Engineer: The target is a bacterial EAL domain-containing protein: MLVKKACEYFKGKDIDFNLNLTLEDIKDQYTMDFIVNAMEKTNTAKQITFEIVESEGIESFTEVSNFIKKAKKLGCKIAIDDFGTRYSNFEYIIKLDVDYIKIDGSLIKNINTDNNLYLTVQTIVGFAKALKIKTVAEFVHNEEVLNCVKNLDIDYSQGFFIDEPKELA

The starting minibinder is: MLRLTGYFMYRDGDEVILDVQFEDDDGARISVRASLPAEDASEVLPEIALAFALDEDGEEALEALVARVERAQRRR

Predicted starting complex, target first:
Amino acid sequence: MLVKKACEYFKGKDIDFNLNLTLEDIKDQYTMDFIVNAMEKTNTAKQITFEIVESEGIESFTEVSNFIKKAKKLGCKIAIDDFGTRYSNFEYIIKLDVDYIKIDGSLIKNINTDNNLYLTVQTIVGFAKALKIKTVAEFVHNEEVLNCVKNLDIDYSQGFFIDEPKELA
Amino acid sequence: MLRLTGYFMYRDGDEVILDVQFEDDDGARISVRASLPAEDASEVLPEIALAFALDEDGEEALEALVARVERAQRRR
Repeated sequence: MLVKKACEYFKGKDIDFNLNLTLEDIKDQYTMDFIVNAMEKTNTAKQITFEIVESEGIESFTEVSNFIKKAKKLGCKIAIDDFGTRYSNFEYIIKLDVDYIKIDGSLIKNINTDNNLYLTVQTIVGFAKALKIKTVAEFVHNEEVLNCVKNLDIDYSQGFFIDEPKELA
Repeated sequence: MLRLTGYFMYRDGDEVILDVQFEDDDGARISVRASLPAEDASEVLPEIALAFALDEDGEEALEALVARVERAQRRR
């Protein structure tokens, strides 16, 4: 399982890393016990951010909330992934006490040419700032998109982009 | 096999912010975000570019990134 391998690989290194979890993983007590044991054996919890896909189901709220409380007690951080792809539920995010919101690439990749996308992301960022949640833009793939991301004061970026300094060697 | 599925490198003053993403064959994902001196970041760029362009096993790119992050930490 990638979590165990990652914990063993990053043990003792002052390097933070992110790992995804599915709702199926979170609902499986054996899987959760395995993950907690892997982090405890390696003392890596403070290096980990777990990424969880935004849920539409109220039935999953209790399991996700319980996982987040446990993970944060161990020192992990939590990111909500794919935010904005469906019926985003701000009330759900408020209750979960997350550290990051990852703004889906479908909102970001054309943000420089679509004012509706820009306004949508602006709203998401305003919400995140009000709650002291940091934002991550996905699919930053050119300078024009990056400029929009910076103008919106998004905290971090992921994607397919290399910023070339004027003297890149 | 661990495939490189994303990269972001942005210069912020004397440092480069980078975020490199990987995915295994089962869809499990790992990413590493780091801030490095520009000279150290440029040393890892060839490994990232090769792993992405050739769609090959990304473990070498991950190892190169980690090694440069650790080196930068020791110099501070």

All structures and binding outcomes here are predictions from modelled complexes, not measurements.

What does p.Asp19Gln + p.Ser31Asn do to the binder?

Analyst: It ranks lower than the start, which remains the baseline. On strand 2, Gln19 trades aspartate's hydrogen bond to target Gln158 for one to the backbone of target Ser157. On strand 3, Asn31 keeps backbone pairing with target Asn18 but loses serine's additional hydrogen bond. Either longer side chain may fit less well.

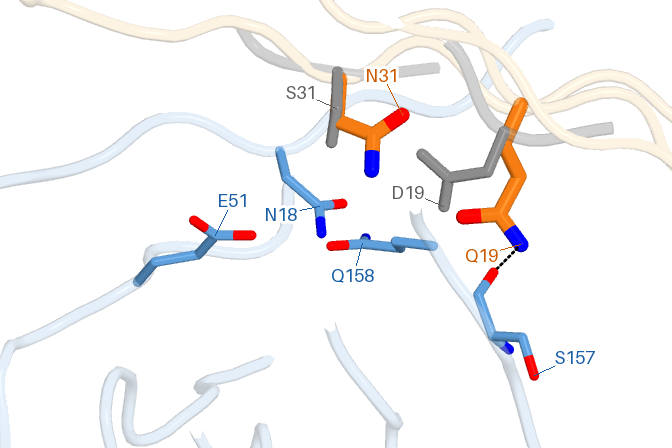
Binder p.Asp19Gln + p.Ser31Asn, with old side chains gray, new ones orange, and target Asn18, Ser157 and Gln158 blue. These views use one predicted model apiece and draw its polar contacts as dashes; some don't hold up in repeat predictions, and the text doesn't count them.

Engineer: How about p.Ile30Val + p.Arg33Tyr on strand 3?

Analyst: The modelled interaction gets weaker. Binder Ile30 rests against target Leu2, Phe10, Phe17 and Leu19, and the shorter valine misses Phe10. Tyr33 keeps arginine's contact with target Tyr156. Poorer hydrophobic filling is plausible, but either mutation could be responsible.

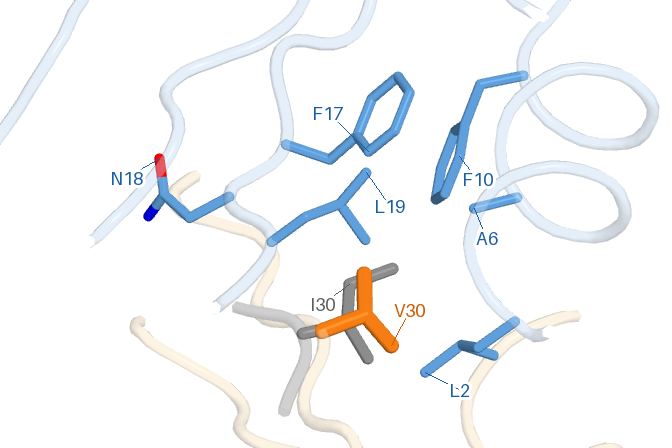
Binder p.Ile30Val among target Leu2, Phe10, Phe17 and Leu19.

Engineer: And p.Met9Ile + p.Tyr10Arg on strand 1?

Analyst: This design comes out ahead in the prediction and becomes the baseline. Ile9 preserves backbone pairing with target Phe161 and Asp163 and contact with Ile162, and its branched side chain may favor the strand. Arg10 still touches target Asp163 but gives up tyrosine's Leu146 contact and Lys150 hydrogen bond, placing like charges close together. The contacts don't explain the gain, and neither mutation can be credited alone.

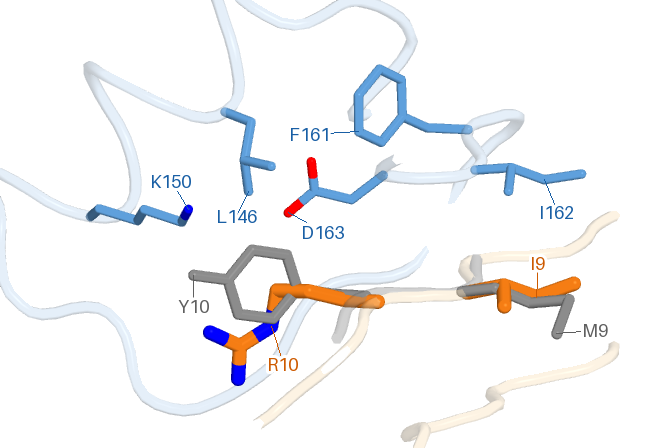
Binder p.Met9Ile + p.Tyr10Arg beside target Lys150, Ile162 and Asp163.

Engineer: What happens with p.Arg29Asn + p.Val69Phe?

Analyst: It ranks far lower, and the binder cannot be placed reliably. In the baseline, Arg29 on strand 3 forms a salt bridge with target Asp81, and Val69 on helix 2 touches target Ile15. Lost charge or added bulk could be the cause.

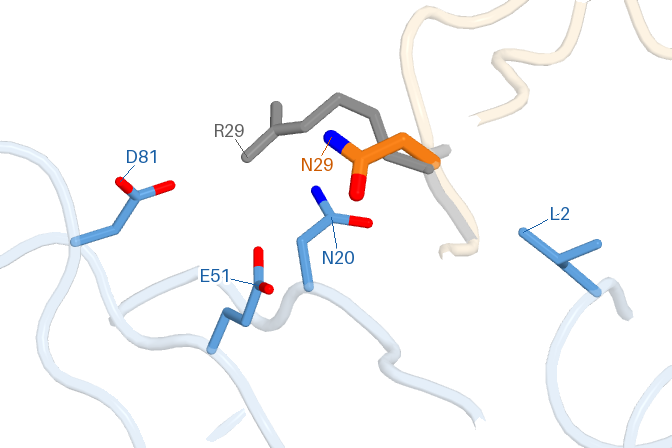
Binder p.Arg29Asn near target Asn20, Glu51 and Asp81.

Engineer: What about p.Ile30Trp + p.Arg33Leu?

Analyst: It falls far behind in the prediction, with no dependable bound arrangement. Tryptophan may crowd the patch around target Phe10 and Phe17, while leucine lacks arginine's reach and charge beside target Tyr156.

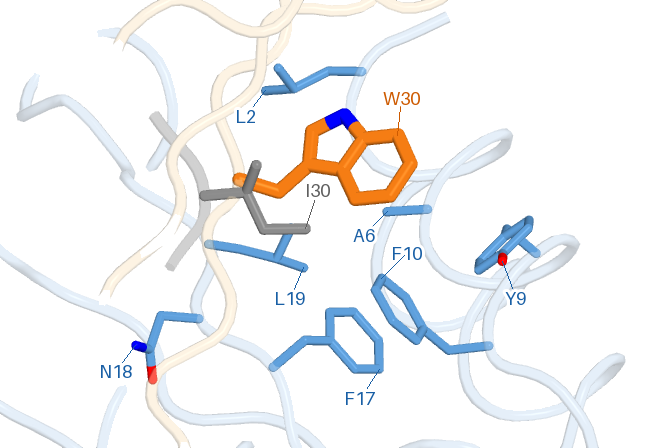
Binder p.Ile30Trp with target Phe10, Phe17 and Leu19.

Engineer: And p.Arg33Lys alone?

Analyst: That is predicted to weaken binding greatly. Lys33 pairs with the backbone of target Asp16 but loses the Tyr156 contact. Positive charge alone seems insufficient; arginine's flat guanidinium group may suit that aromatic neighbor better.

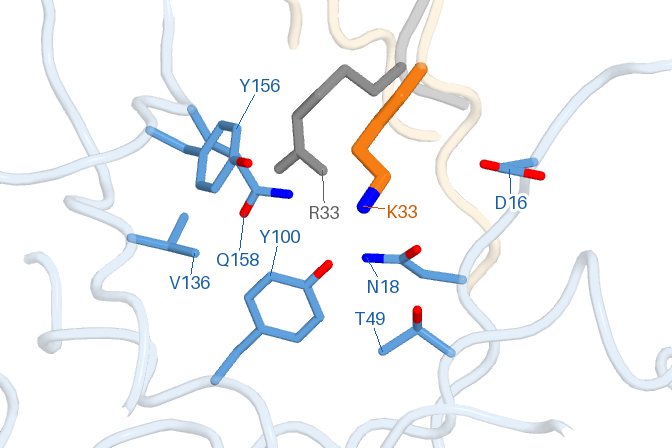
Binder p.Arg33Lys near target Asp16 and Tyr156.

Engineer: How does p.Ile9His fare?

Analyst: It ranks lower. His9 only grazes target Asp163, losing isoleucine's backbone pairing and its contact with target Ile162. Binder Tyr7 also loses a backbone bond to target Phe161, suggesting that the more polar ring loosens strand 1's attachment.

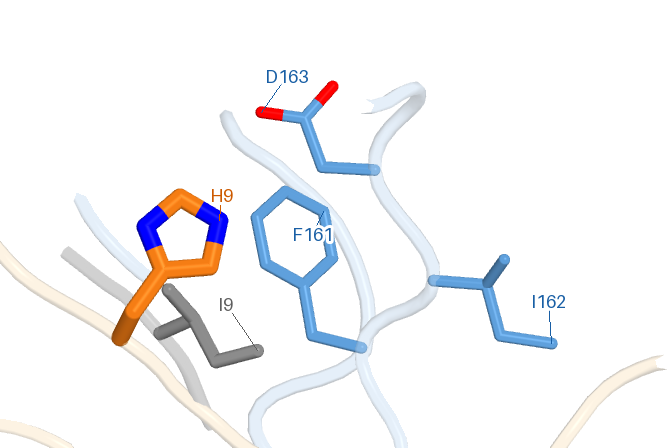
Binder p.Ile9His beside target Phe161, Ile162 and Asp163.

Engineer: What does p.Ile30Ala + p.Arg33Gln give?

Analyst: The modelled interaction gets much weaker, and the complex's geometry is uncertain. Alanine probably underfills the target's hydrophobic patch, and glutamine may not replace arginine against target Tyr156. Their effects cannot be separated.

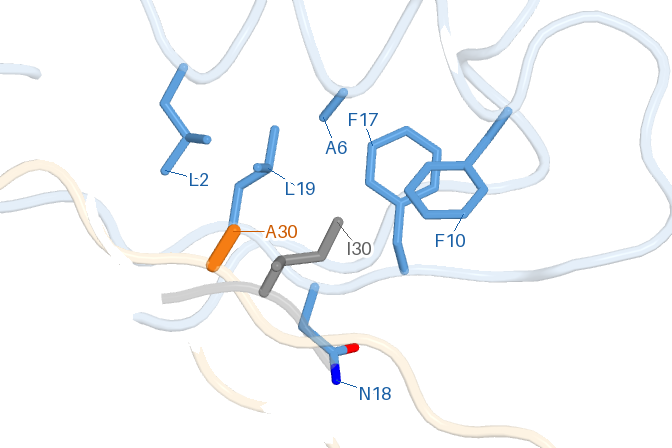
Binder p.Ile30Ala among target Leu2, Phe10, Phe17 and Leu19.

Engineer: And p.Arg10Gln + p.Leu62His?

Analyst: This design ranks far lower, without a trustworthy placement. Baseline Arg10 touches target Asp163, and Leu62 on helix 2 lies against target Tyr9. Removing a charge beside the aspartate or making the helix contact more polar might each hurt.

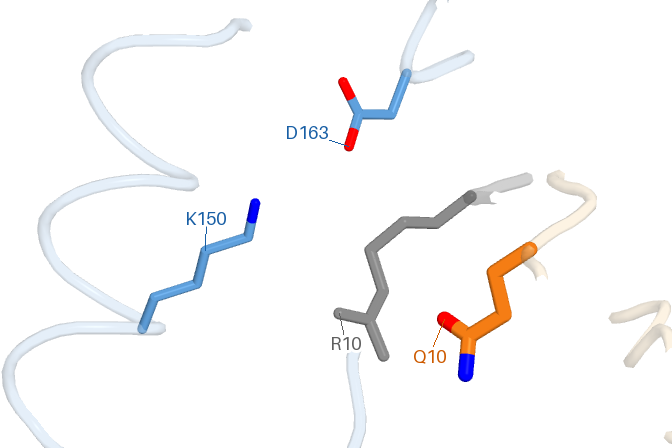
Binder p.Arg10Gln, overlaid on the earlier design's pose, near target Lys150 and Asp163.

Engineer: What about p.Gln73Lys on helix 2?

Analyst: It comes out behind in the prediction. Lys73 keeps the hydrogen bond to target Asp14's backbone and adds a salt bridge to that residue. However, binder Arg11 loses its salt bridge to target Glu167, and binder Gln21 its hydrogen bond to target Gln158. Those losses may outweigh the local gain.

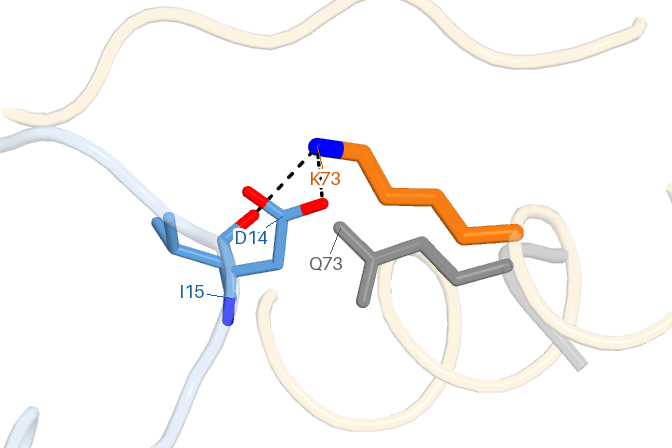
Binder p.Gln73Lys beside target Asp14 and Ile15.

Engineer: How does p.Arg10Lys + p.Leu62Phe do?

Analyst: Predicted binding is much weaker, and no reliable complex emerges. The mutations conserve charge and hydrophobicity respectively, so side-chain shape may matter beside target Asp163, Tyr9 or both.

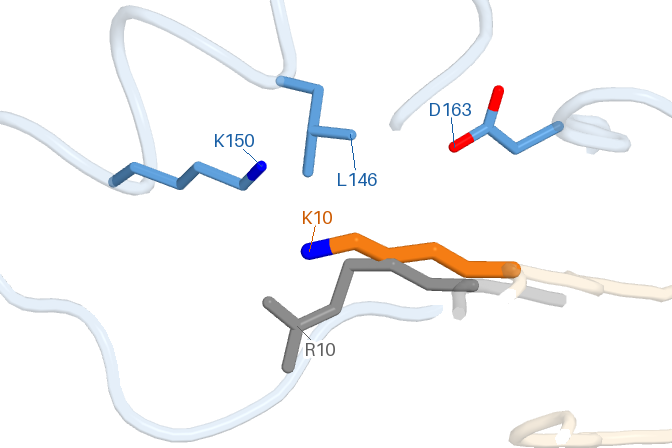
Binder p.Arg10Lys near target Leu146, Lys150 and Asp163.

Engineer: And p.Arg33Phe?

Analyst: It ranks far lower. Phe33 still touches target Tyr156 and adds backbone pairing with Asp16, while binder Tyr7 and Val66 lose contact with target Phe160 and Phe10 respectively. Touching Tyr156 is apparently not enough. Like lysine, phenylalanine may shift how the binder sits.

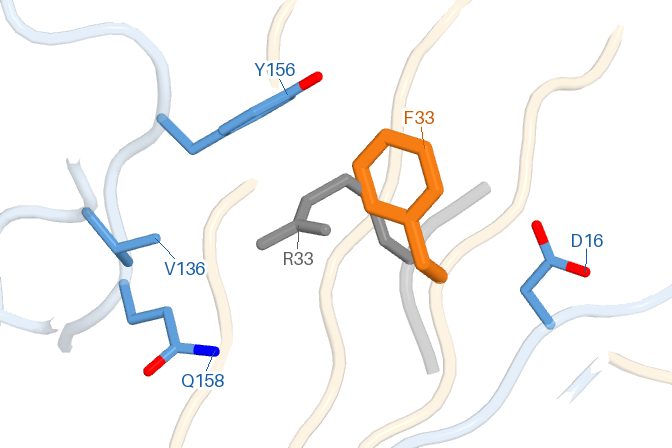
Binder p.Arg33Phe near target Asp16 and Tyr156.

Engineer: What happens with p.Arg11Gln + p.Asp24Met?

Analyst: The design falls far behind in the prediction, its docking unresolved. Glutamine on strand 1 cannot keep Arg11's salt bridge to target Glu167, while Asp24 on strand 2 only brushes target Leu2 in the baseline. The lost bridge may matter, but methionine could also contribute.

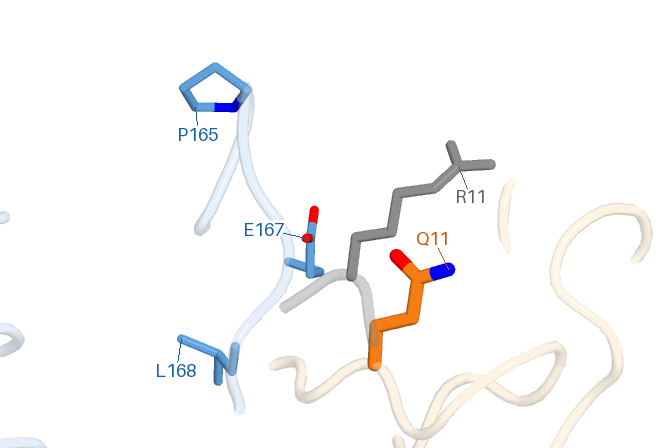
Binder p.Arg11Gln beside target Pro165, Glu167 and Leu168.

Engineer: How about p.Ala28His on strand 3?

Analyst: The modelled interaction gets weaker. His28 touches target Leu2 as alanine does, but binder Ile30 loses its own Leu2 contact. The larger ring may disturb the fit nearby.

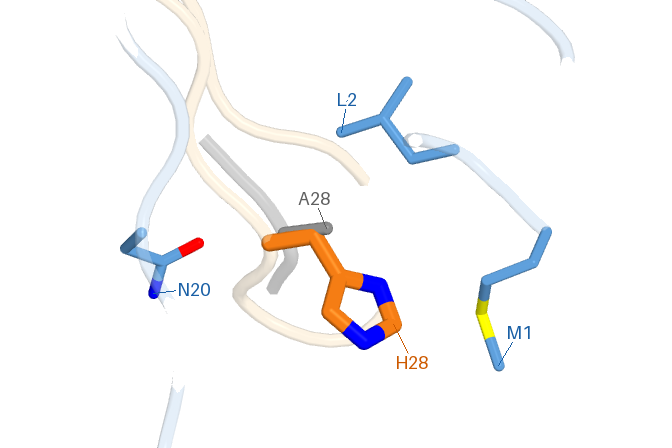
Binder p.Ala28His near target Met1, Leu2 and Asn20.

Engineer: And p.Ile30Leu?

Analyst: It ranks higher and is carried into the baseline. Leu30 keeps target Phe10, Phe17 and Leu19 while releasing Leu2. Binder Arg11 gains a backbone hydrogen bond to target Asp163 and loses its Glu167 salt bridge, so neither lost contact seems essential. Leucine's different branching may fit the patch better at the same size.

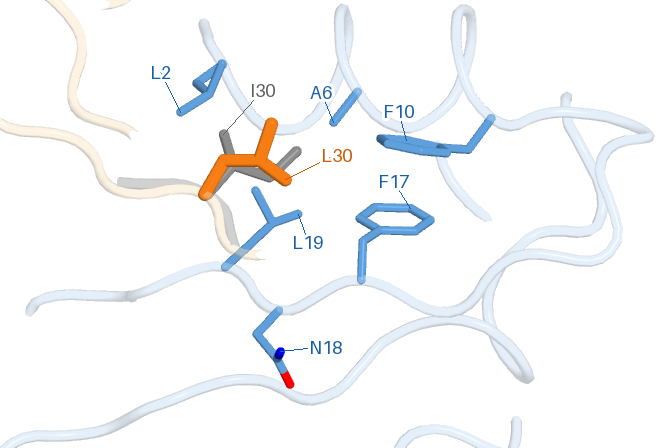
Binder p.Ile30Leu among target Leu2, Phe10, Phe17 and Leu19.

Engineer: What does p.Gly27Phe + p.Val69Leu do?

Analyst: It is predicted to weaken binding. Phe27 on strand 3 hardly reaches target Asn20, just like glycine, and Leu69 retains valine's contact with target Ile15. The extra bulk finds no new partners, though the contacts don't clearly explain the decline.

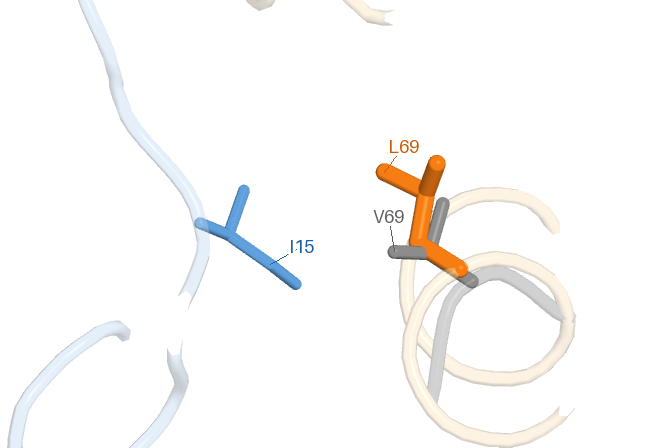
Binder p.Val69Leu beside target Ile15.

Engineer: And p.Arg29Gln?

Analyst: It comes out behind in the prediction. Gln29 preserves the backbone bonds and packing with target Asn20 but loses the salt bridges to target Glu51 and Asp81. Their attraction apparently outweighs any repulsion between arginine and target Lys102.

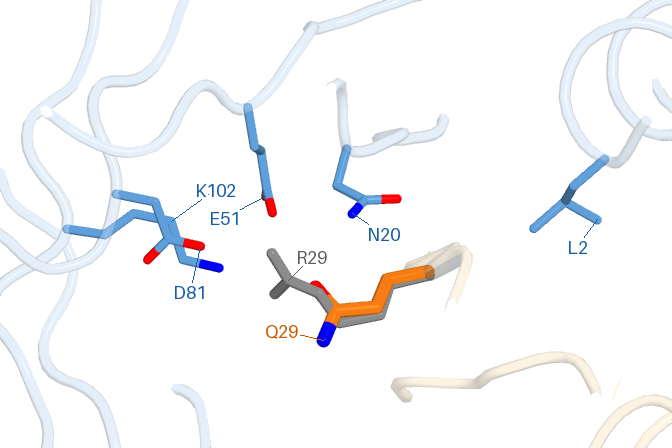
Binder p.Arg29Gln near target Asn20, Glu51, Asp81 and Lys102.

Engineer: Which design is best overall?

Analyst: The one carrying p.Met9Ile + p.Tyr10Arg + p.Ile30Leu, which ranks far above the start and has a confidently modelled interface: MLRLTGYFIRRDGDEVILDVQFEDDDGARLSVRASLPAEDASEVLPEIALAFALDEDGEEALEALVARVERAQRRR

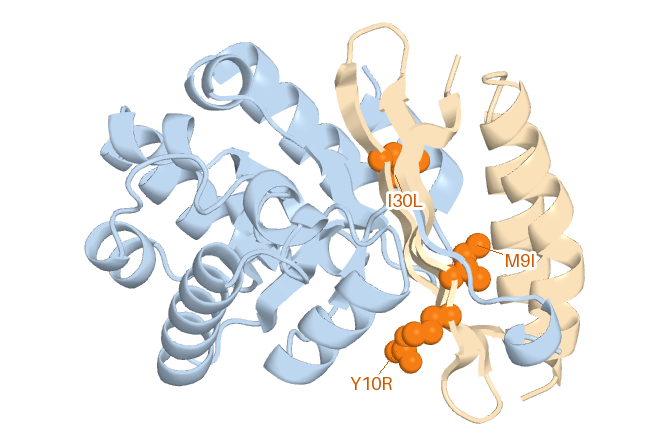
The final complex, with the target pale blue, the binder pale orange and the mutated side chains as orange spheres.

Engineer: What does this target want from a binder?

Analyst: The predictions favor two binder strands pairing with the target's backbone. Strand 1 uses aromatic Tyr7 and Phe8 and hydrophobic Ile9 around target Phe160, Phe161 and Ile162, followed by Arg10 beside target Asp163 and Arg11 near Glu167. Strand 3 does best with small Ala28, positive Arg29 facing target Glu51 and Asp81, medium-sized hydrophobic Leu30 on target Phe10, Phe17 and Leu19, and Arg33 against target Tyr156.

In support, binder Asp19 and Gln21 hydrogen-bond to target Gln158, and binder Ser31 to target Asn18. Aliphatic Leu62, Val66 and Val69 on helix 2 cover target Tyr9 and Ile15.

In the binder, the predictions argue most clearly against lysine or phenylalanine at 33, and also against histidine at 9 or 28, neutralizing 29, and lysine at 73. Shrinking or enlarging position 30 looks unfavorable too, though those designs all replace Arg33 as well.